User: Which surface of the target, an AMP-binding protein from Leuconostoc mesenteroides (possibly just one domain), does this 63-residue minibinder cover?

Target: MSVLLDRLNKQLELHENEIQLIDVKSEIKLTGKETKEAIHLFREQFINQNIQRGDVVLIGLENSIWITIIEQALWGIGAIAHPVAETTGIKEILSEFTAYRYSGAIVSDRLRMELANQEILSERSFEVLSHLVNFFHSTALL

Starting binder: QPIEFSDPGLRLFNIIYREAVAIKEEISDKEERKKVIREMLEDLARFTPGMKPLIETLMKIFL

The predicted pose of the binder on its target:
Amino acid sequence: MSVLLDRLNKQLELHENEIQLIDVKSEIKLTGKETKEAIHLFREQFINQNIQRGDVVLIGLENSIWITIIEQALWGIGAIAHPVAETTGIKEILSEFTAYRYSGAIVSDRLRMELANQEILSERSFEVLSHLVNFFHSTALL
Amino acid sequence: QPIEFSDPGLRLFNIIYREAVAIKEEISDKEERKKVIREMLEDLARFTPGMKPLIETLMKIFL
Repeated sequence: MSVLLDRLNKQLELHENEIQLIDVKSEIKLTGKETKEAIHLFREQFINQNIQRGDVVLIGLENSIWITIIEQALWGIGAIAHPVAETTGIKEILSEFTAYRYSGAIVSDRLRMELANQEILSERSFEVLSHLVNFFHSTALL
Repeated sequence: QPIEFSDPGLRLFNIIYREAVAIKEEISDKEERKKVIREMLEDLARFTPGMKPLIETLMKIFL
């Protein structure tokens, strides 16, 4: 177990009833317990999609708490998280695909549409984030 | 107080910075805490590419 992951997990456990992540745009607030549970759910999704130790996953999402959760989920299975700003131009994103061999990509709808025209995404491109985000939003609104 | 993050690098910097401060408070022996902080930063370097400037900055602050 790495020092980094041990400390991040311990922080969530020590503050399980305290807010640890706040997403200003969506107004979602997660306790340490809820954050740990979200990380677990994303890790299960990545494992189900056969993301393995040493795999590199591109993250091209708008700034949110979900980037932090996805990063920790990937690190927890030994995968590599490569975040880029969602506003990055398509030309610069394509240069990343020549620099890295990505096993998967988690991207905004905007980037997904841009990349769909390029035939460059690996077979492991998926929209795991929208499944979990919709779940949390639906529960909070009802 | 809520913390706003404007980009992935700044968000990650703040998370690691807070952990490094906590290590300094928990470990009084200077050489021992530097060793732990260095290991944490080496873990970060393995986990996420493209963060070399962020990692170097944290090394200058804490090591």

Expert: Its two helices and nearby loops cover the target's first helix around Leu4, Arg7 and Leu8, a second helix bearing Glu71 and Trp75, and a strand from Ile80 to Pro83. Every structure and binding outcome here is computed, not measured. Each design is compared with its parent, the best so far.

User: Characterise the effect of E19I with R46Q on binding.

Expert: Predicted binding is essentially unaltered, so the parent stays. Binder Ile19 trades glutamate's salt bridge to target Arg7 for packing, still touching Leu8. Binder Glu26 gains a bridge to target Lys10, perhaps compensating. Binder position 46 only grazes target Ile80 either way.

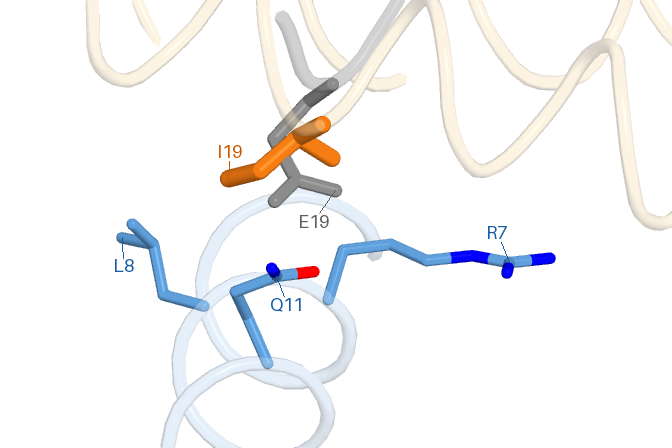
E19I beside target Arg7, Leu8 and Gln11, with the old side chain gray, the new orange and target residues blue. Here and below, any dashes link polar atoms that lie close in one sampled model; the description keeps to bonds found in a majority of the models.

User: State how P8V with E26L alters the interaction.

Expert: The modelled interaction is diminished. Binder Val8 packs against target Pro83 and Val84, where proline made little contact, but binder Leu26 cannot keep glutamate's salt bridge to target Arg7. Either edit could be responsible.

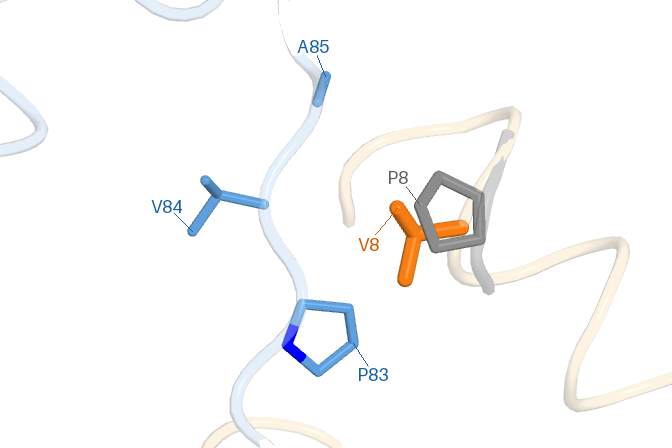
P8V with target Pro83, Val84 and Ala85.

User: What is your verdict on P8A: help, hindrance or neither?

Expert: A predicted hindrance. Binder Ala8 settles against target Ile67, while binder Arg11 loses that residue and its salt bridge to target Glu71. Proline's rigid ring may help position the start of the binder's first helix.

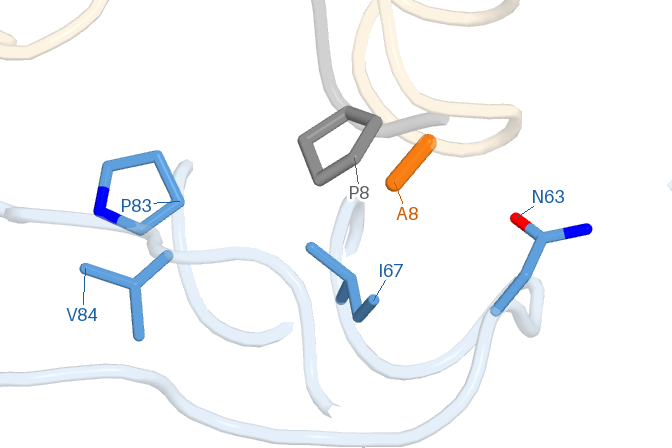
P8A among target Asn63, Ile67, Pro83 and Val84.

User: Identify the impact of I23D on binding strength.

Expert: Predicted strength decreases. Binder Asp23 forms a salt bridge with target Arg7, replacing isoleucine's packing, and binder Pro49 loses target His82 and Tyr100. With binder Glu19 and Glu26 already nearby, Arg7 may benefit more from nonpolar cover than from another acid.

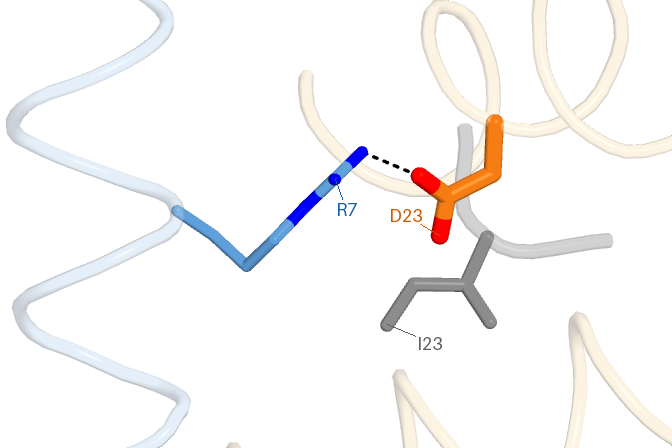
I23D next to target Arg7.

User: True or false: A22R binds less tightly than the parent.

Expert: False; it is predicted to bind more tightly and becomes the parent. Binder Ala22 only brushed target Arg7. Arginine reaches target Gln11, packing against it and hydrogen bonding, which plausibly explains the gain.

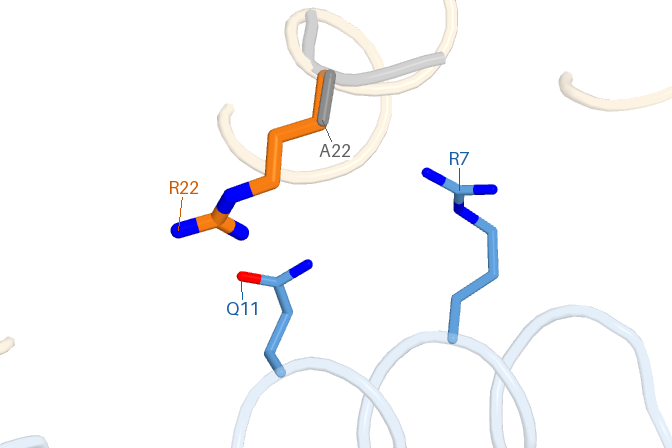
A22R with target Arg7 and Gln11.

User: My colleague thinks F47E binds more poorly than the parent. Is that so?

Expert: Yes, far more poorly by prediction, with no reliable placement on the target. Binder Phe47 lies against target Ser2, Leu4 and Trp75, its backbone hydrogen bonding to Trp75 and Ala81. Burying a charge in this largely nonpolar site is probably costly.

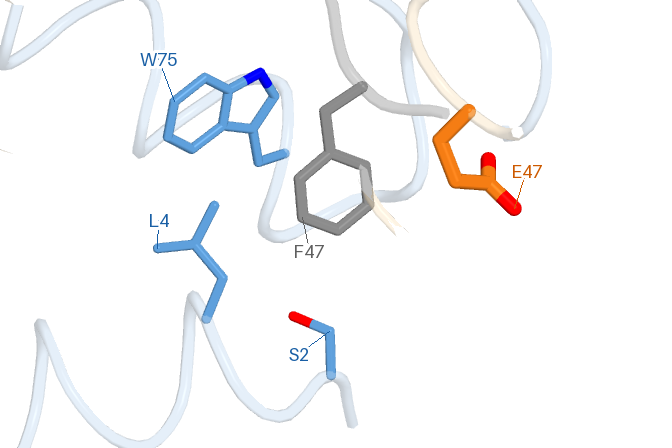
F47E laid onto the parent's pose, with target Ser2, Leu4 and Trp75.

User: Characterise the effect of E4L with I15E.

Expert: Predicted binding suffers greatly. Binder Leu4 lacks glutamate's steady contact with target Val24. Binder Glu15 presses a charged side chain against target Leu8, which isoleucine touched lightly, and binder Ile16 loses target Leu4. That polarity mismatch is a plausible cause, though neither edit is isolated.

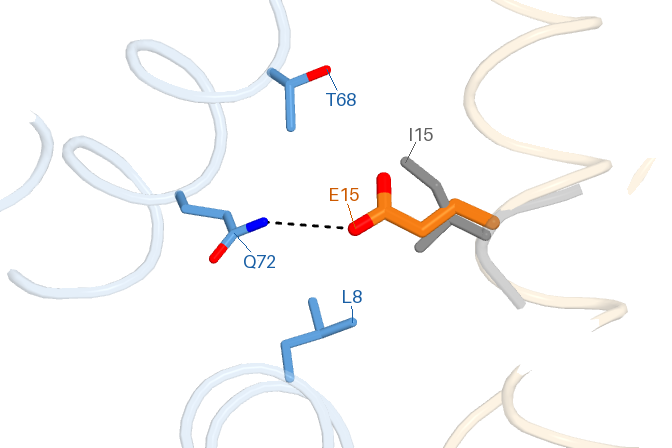
I15E near target Leu8, Thr68 and Gln72.

User: State how D43E alters the interaction.

Expert: It is diminished in the prediction. Like aspartate, binder Glu43 hydrogen bonds to the backbone of target Val3 and Leu4, and it adds a bond to Ser2. But its packing moves from Leu4 to Val3, and binder Ile16 and Phe47 each lose a contact. The extra carbon may spoil the spacing at the tip of the target's helix.

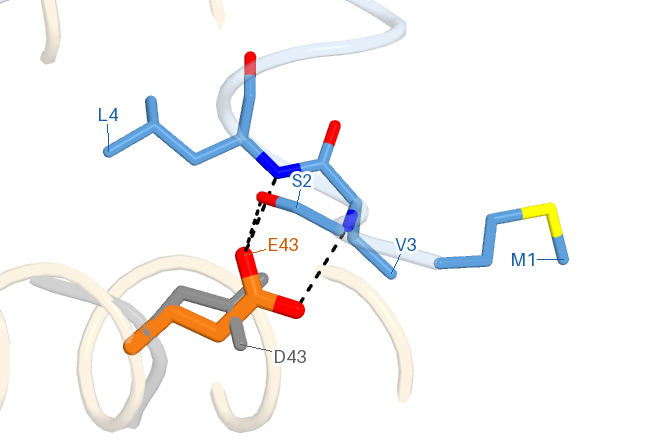
D43E beside target Met1, Ser2, Val3 and Leu4.

User: Is I3L a help, a hindrance or neither?

Expert: Neither, as modelled, so the parent stays. Binder Ile3 only skims target Gln20 and Ile22, and leucine makes no lasting contact, so little seems to be at stake.

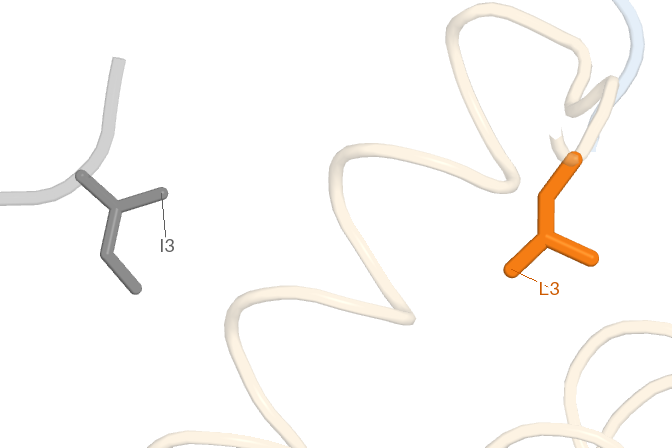
I3L with the old binder laid onto the new pose, and no target residue close enough to draw.

User: Identify the impact of D7Q with R11W.

Expert: Computed binding strength decreases. Binder position 7 stays at the fringe of target Asn63. Binder Trp11 rests on target Thr68, giving up arginine's packing on Ile67 and salt bridge to Glu71. The bulky ring may fit poorly, but the edits are not separated.

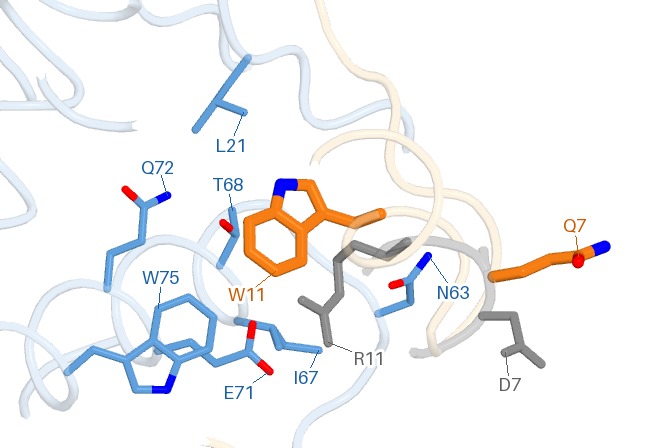
R11W and D7Q with target Leu21, Asn63, Ile67, Thr68, Glu71, Gln72 and Trp75.

User: True or false: M40I with F47M binds less tightly than the parent.

Expert: False; predicted binding is tighter, and both edits carry forward. Binder Ile40 still packs against target Leu4. Binder Met47 loses target Ser2 but keeps Leu4, Trp75 and both backbone hydrogen bonds. Elsewhere, binder Pro8 gains target Ala85 and binder Ile15 gains target Leu8. The new nonpolar pair may let the helices seat better, though neither edit earns credit alone.

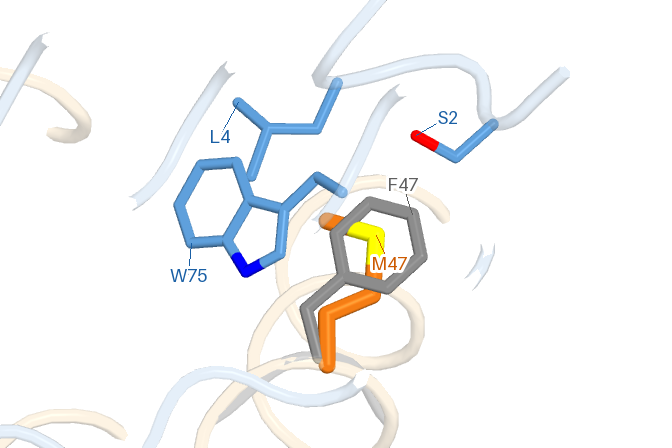
F47M with target Ser2, Leu4 and Trp75.

User: My colleague expects S6N with P49A to bind more poorly. Do you agree?

Expert: No, it is predicted to bind more strongly and becomes the parent. Binder position 6 loses a backbone hydrogen bond to target Asn63. Binder Ala49 loses target Ile80 but keeps His82 and Tyr100, and its backbone bonds to that of Ala81. Alanine has the amide hydrogen proline lacks, which could explain this. Binder Gly50 also gains a backbone bond to target Tyr100. The loop looks the likelier source of the gain, although the edits come together.

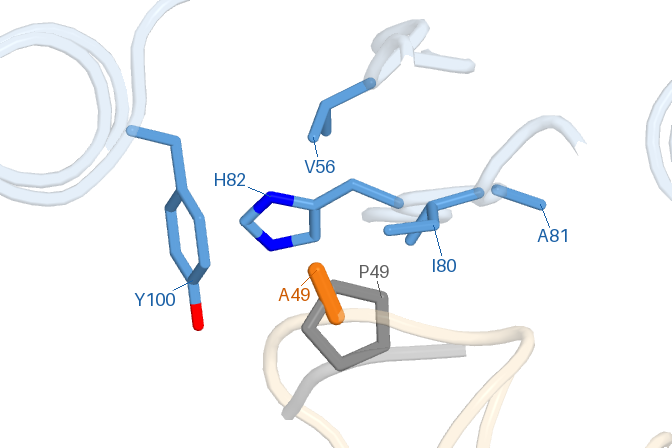
P49A among target Val56, Ile80, Ala81, His82 and Tyr100.

User: Characterise the effect of F5Y with R22N.

Expert: Predicted binding is about unaltered, and the parent stays. The shorter binder Asn22 gives up arginine's hydrogen bond and packing with target Gln11, while binder Tyr5 gains a backbone bond to target Asn63. The two may offset each other.

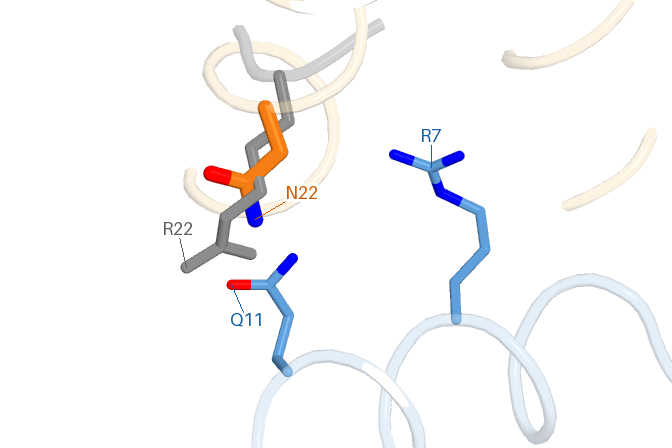
R22N near target Arg7 and Gln11.

User: State how D43L alters the interaction.

Expert: The modelled interaction is greatly diminished. Binder Leu43 touches target Ser2 and Val3 but cannot accept aspartate's hydrogen bonds from the backbone of Val3 and Leu4. Binder Leu44 and Met47 also lose target Leu4. Aspartate probably anchors this region by capping the free amides at the start of the target's helix.

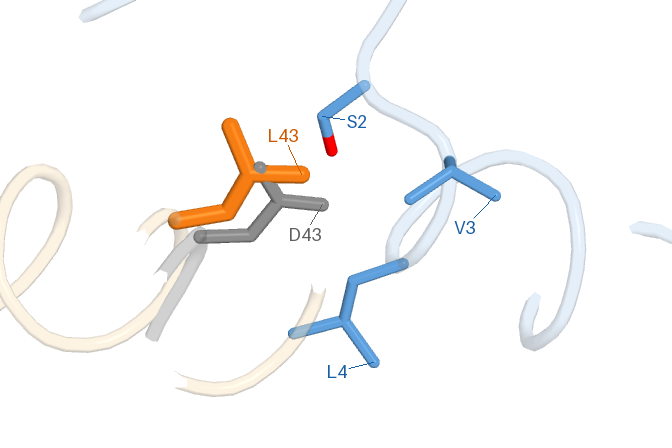
D43L beside target Ser2, Val3 and Leu4.

User: What is your verdict on E19L with L44Y?

Expert: A hindrance, according to the prediction. Binder Leu19 replaces the salt bridge to target Arg7 with packing. Binder Tyr44 keeps target Leu4 and Trp75, but binder Pro8 loses target Pro83, Val84 and Ala85. Since isoleucine at 19 is tolerated alongside R46Q, the larger tyrosine may be shifting the binder, though that is not isolated.

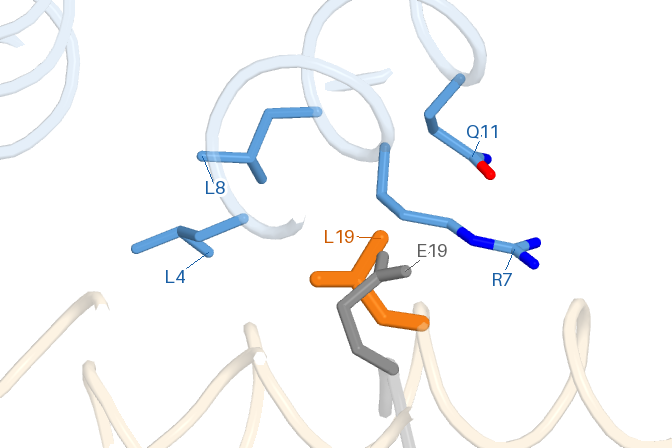
E19L with target Leu4, Arg7, Leu8 and Gln11.

User: Identify the impact of R11E.

Expert: Predicted strength is essentially unaffected, so the parent stays. Binder Glu11 loses target Ile67 and the salt bridge to Glu71, now a nearby like charge, but packs against and hydrogen bonds to Thr68. Binder Leu12 also gains target Trp75. The bridge appears replaceable, so its loss alone may not explain the P8A or R11W designs.

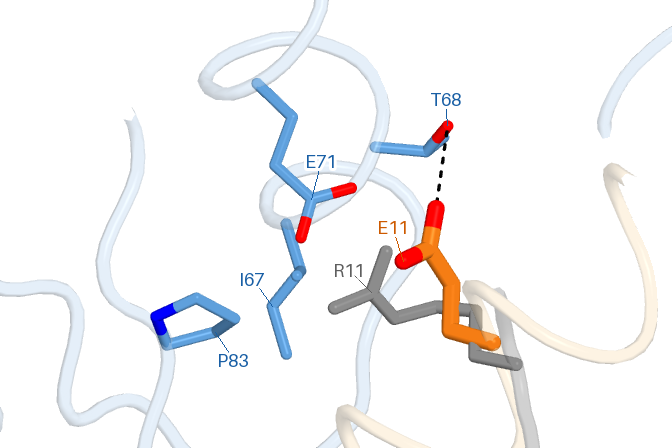
R11E among target Ile67, Thr68, Glu71 and Pro83.

User: True or false: L12W with E19Y binds less tightly than the parent.

Expert: True, it is predicted to bind much less tightly. Binder Trp12 packs against target Leu4 and Trp75, where leucine made only light contacts. Binder Tyr19 trades the salt bridge to target Arg7 for packing and a hydrogen bond to the backbone of Leu8. Meanwhile binder Ile15 and Ile16 lose target Leu8 and Leu4, suggesting that one or both rings crowd their neighbours away.

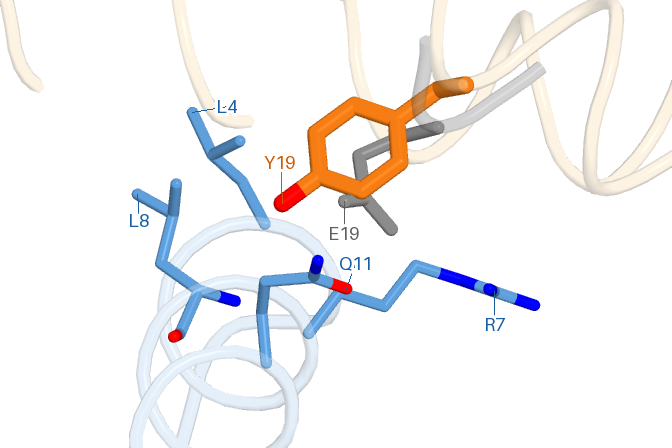
E19Y with target Leu4, Arg7, Leu8 and Gln11.

User: My colleague thinks P8I with M51Q binds more poorly. Is that so?

Expert: No, predicted binding is comparable, and the parent stays. Binder Ile8 keeps target Pro83 and Val84 but loses Ala85. Binder Gln51 hydrogen bonds to the backbone of target Pro83, which methionine only grazed. Gains and losses may balance.

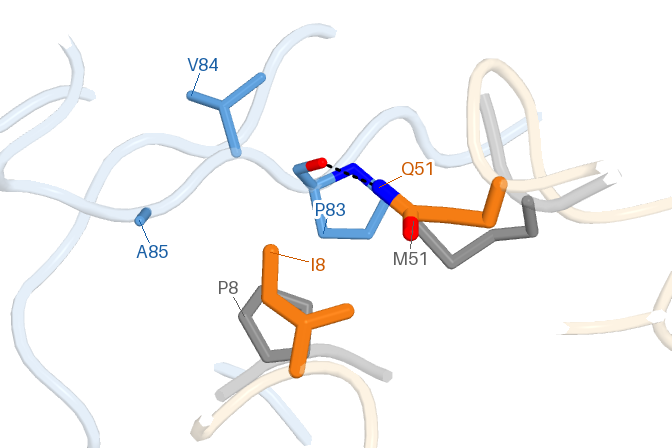
P8I and M51Q with target Pro83, Val84 and Ala85.

User: Which design is best overall?

Expert: The one carrying S6N, A22R, M40I, F47M and P49A. It is predicted to bind far better than the start, with a confidently modelled interface.

Final binder: QPIEFNDPGLRLFNIIYREAVRIKEEISDKEERKKVIREILEDLARMTAGMKPLIETLMKIFL

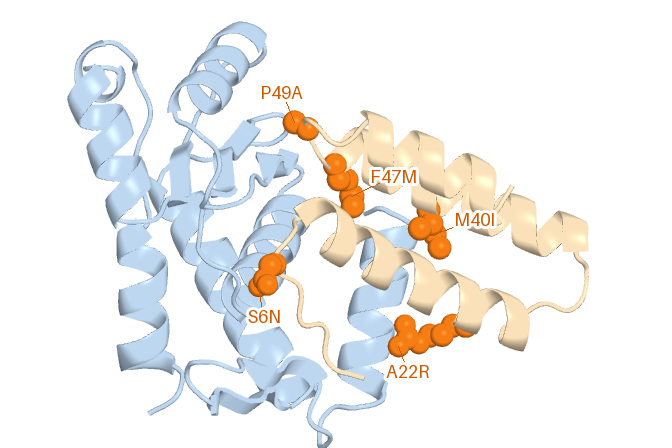
The whole final complex, target pale blue and binder pale orange, with side chains that differ from the start as orange spheres.

User: What does this target want from a binder?

Expert: The predictions favor nonpolar cover for target Leu4, Leu8 and Trp75, supplied by binder Ile15, Ile16, Ile40, Leu44 and Met47. They favor aspartate at binder 43 to cap the target's first helix, with both glutamate and leucine faring worse.

Around target Arg7, they favor binder Ile23 between Glu19 and Glu26, with Arg22 reaching target Gln11. Along the target's strand, the preferred design offers backbone hydrogen bonds from binder Met47 and Ala49 to target Ala81, and keeps binder Pro8 against target Pro83 to Ala85. Binder position 3 seems tolerant, and position 11 accepts arginine or glutamate.

They disfavor an acid at binder 23 or 47 and alanine at 8. Less certainly, because those edits come in pairs, they also disfavor an acid at 15 and large aromatic rings at 11, 12, 19 or 44.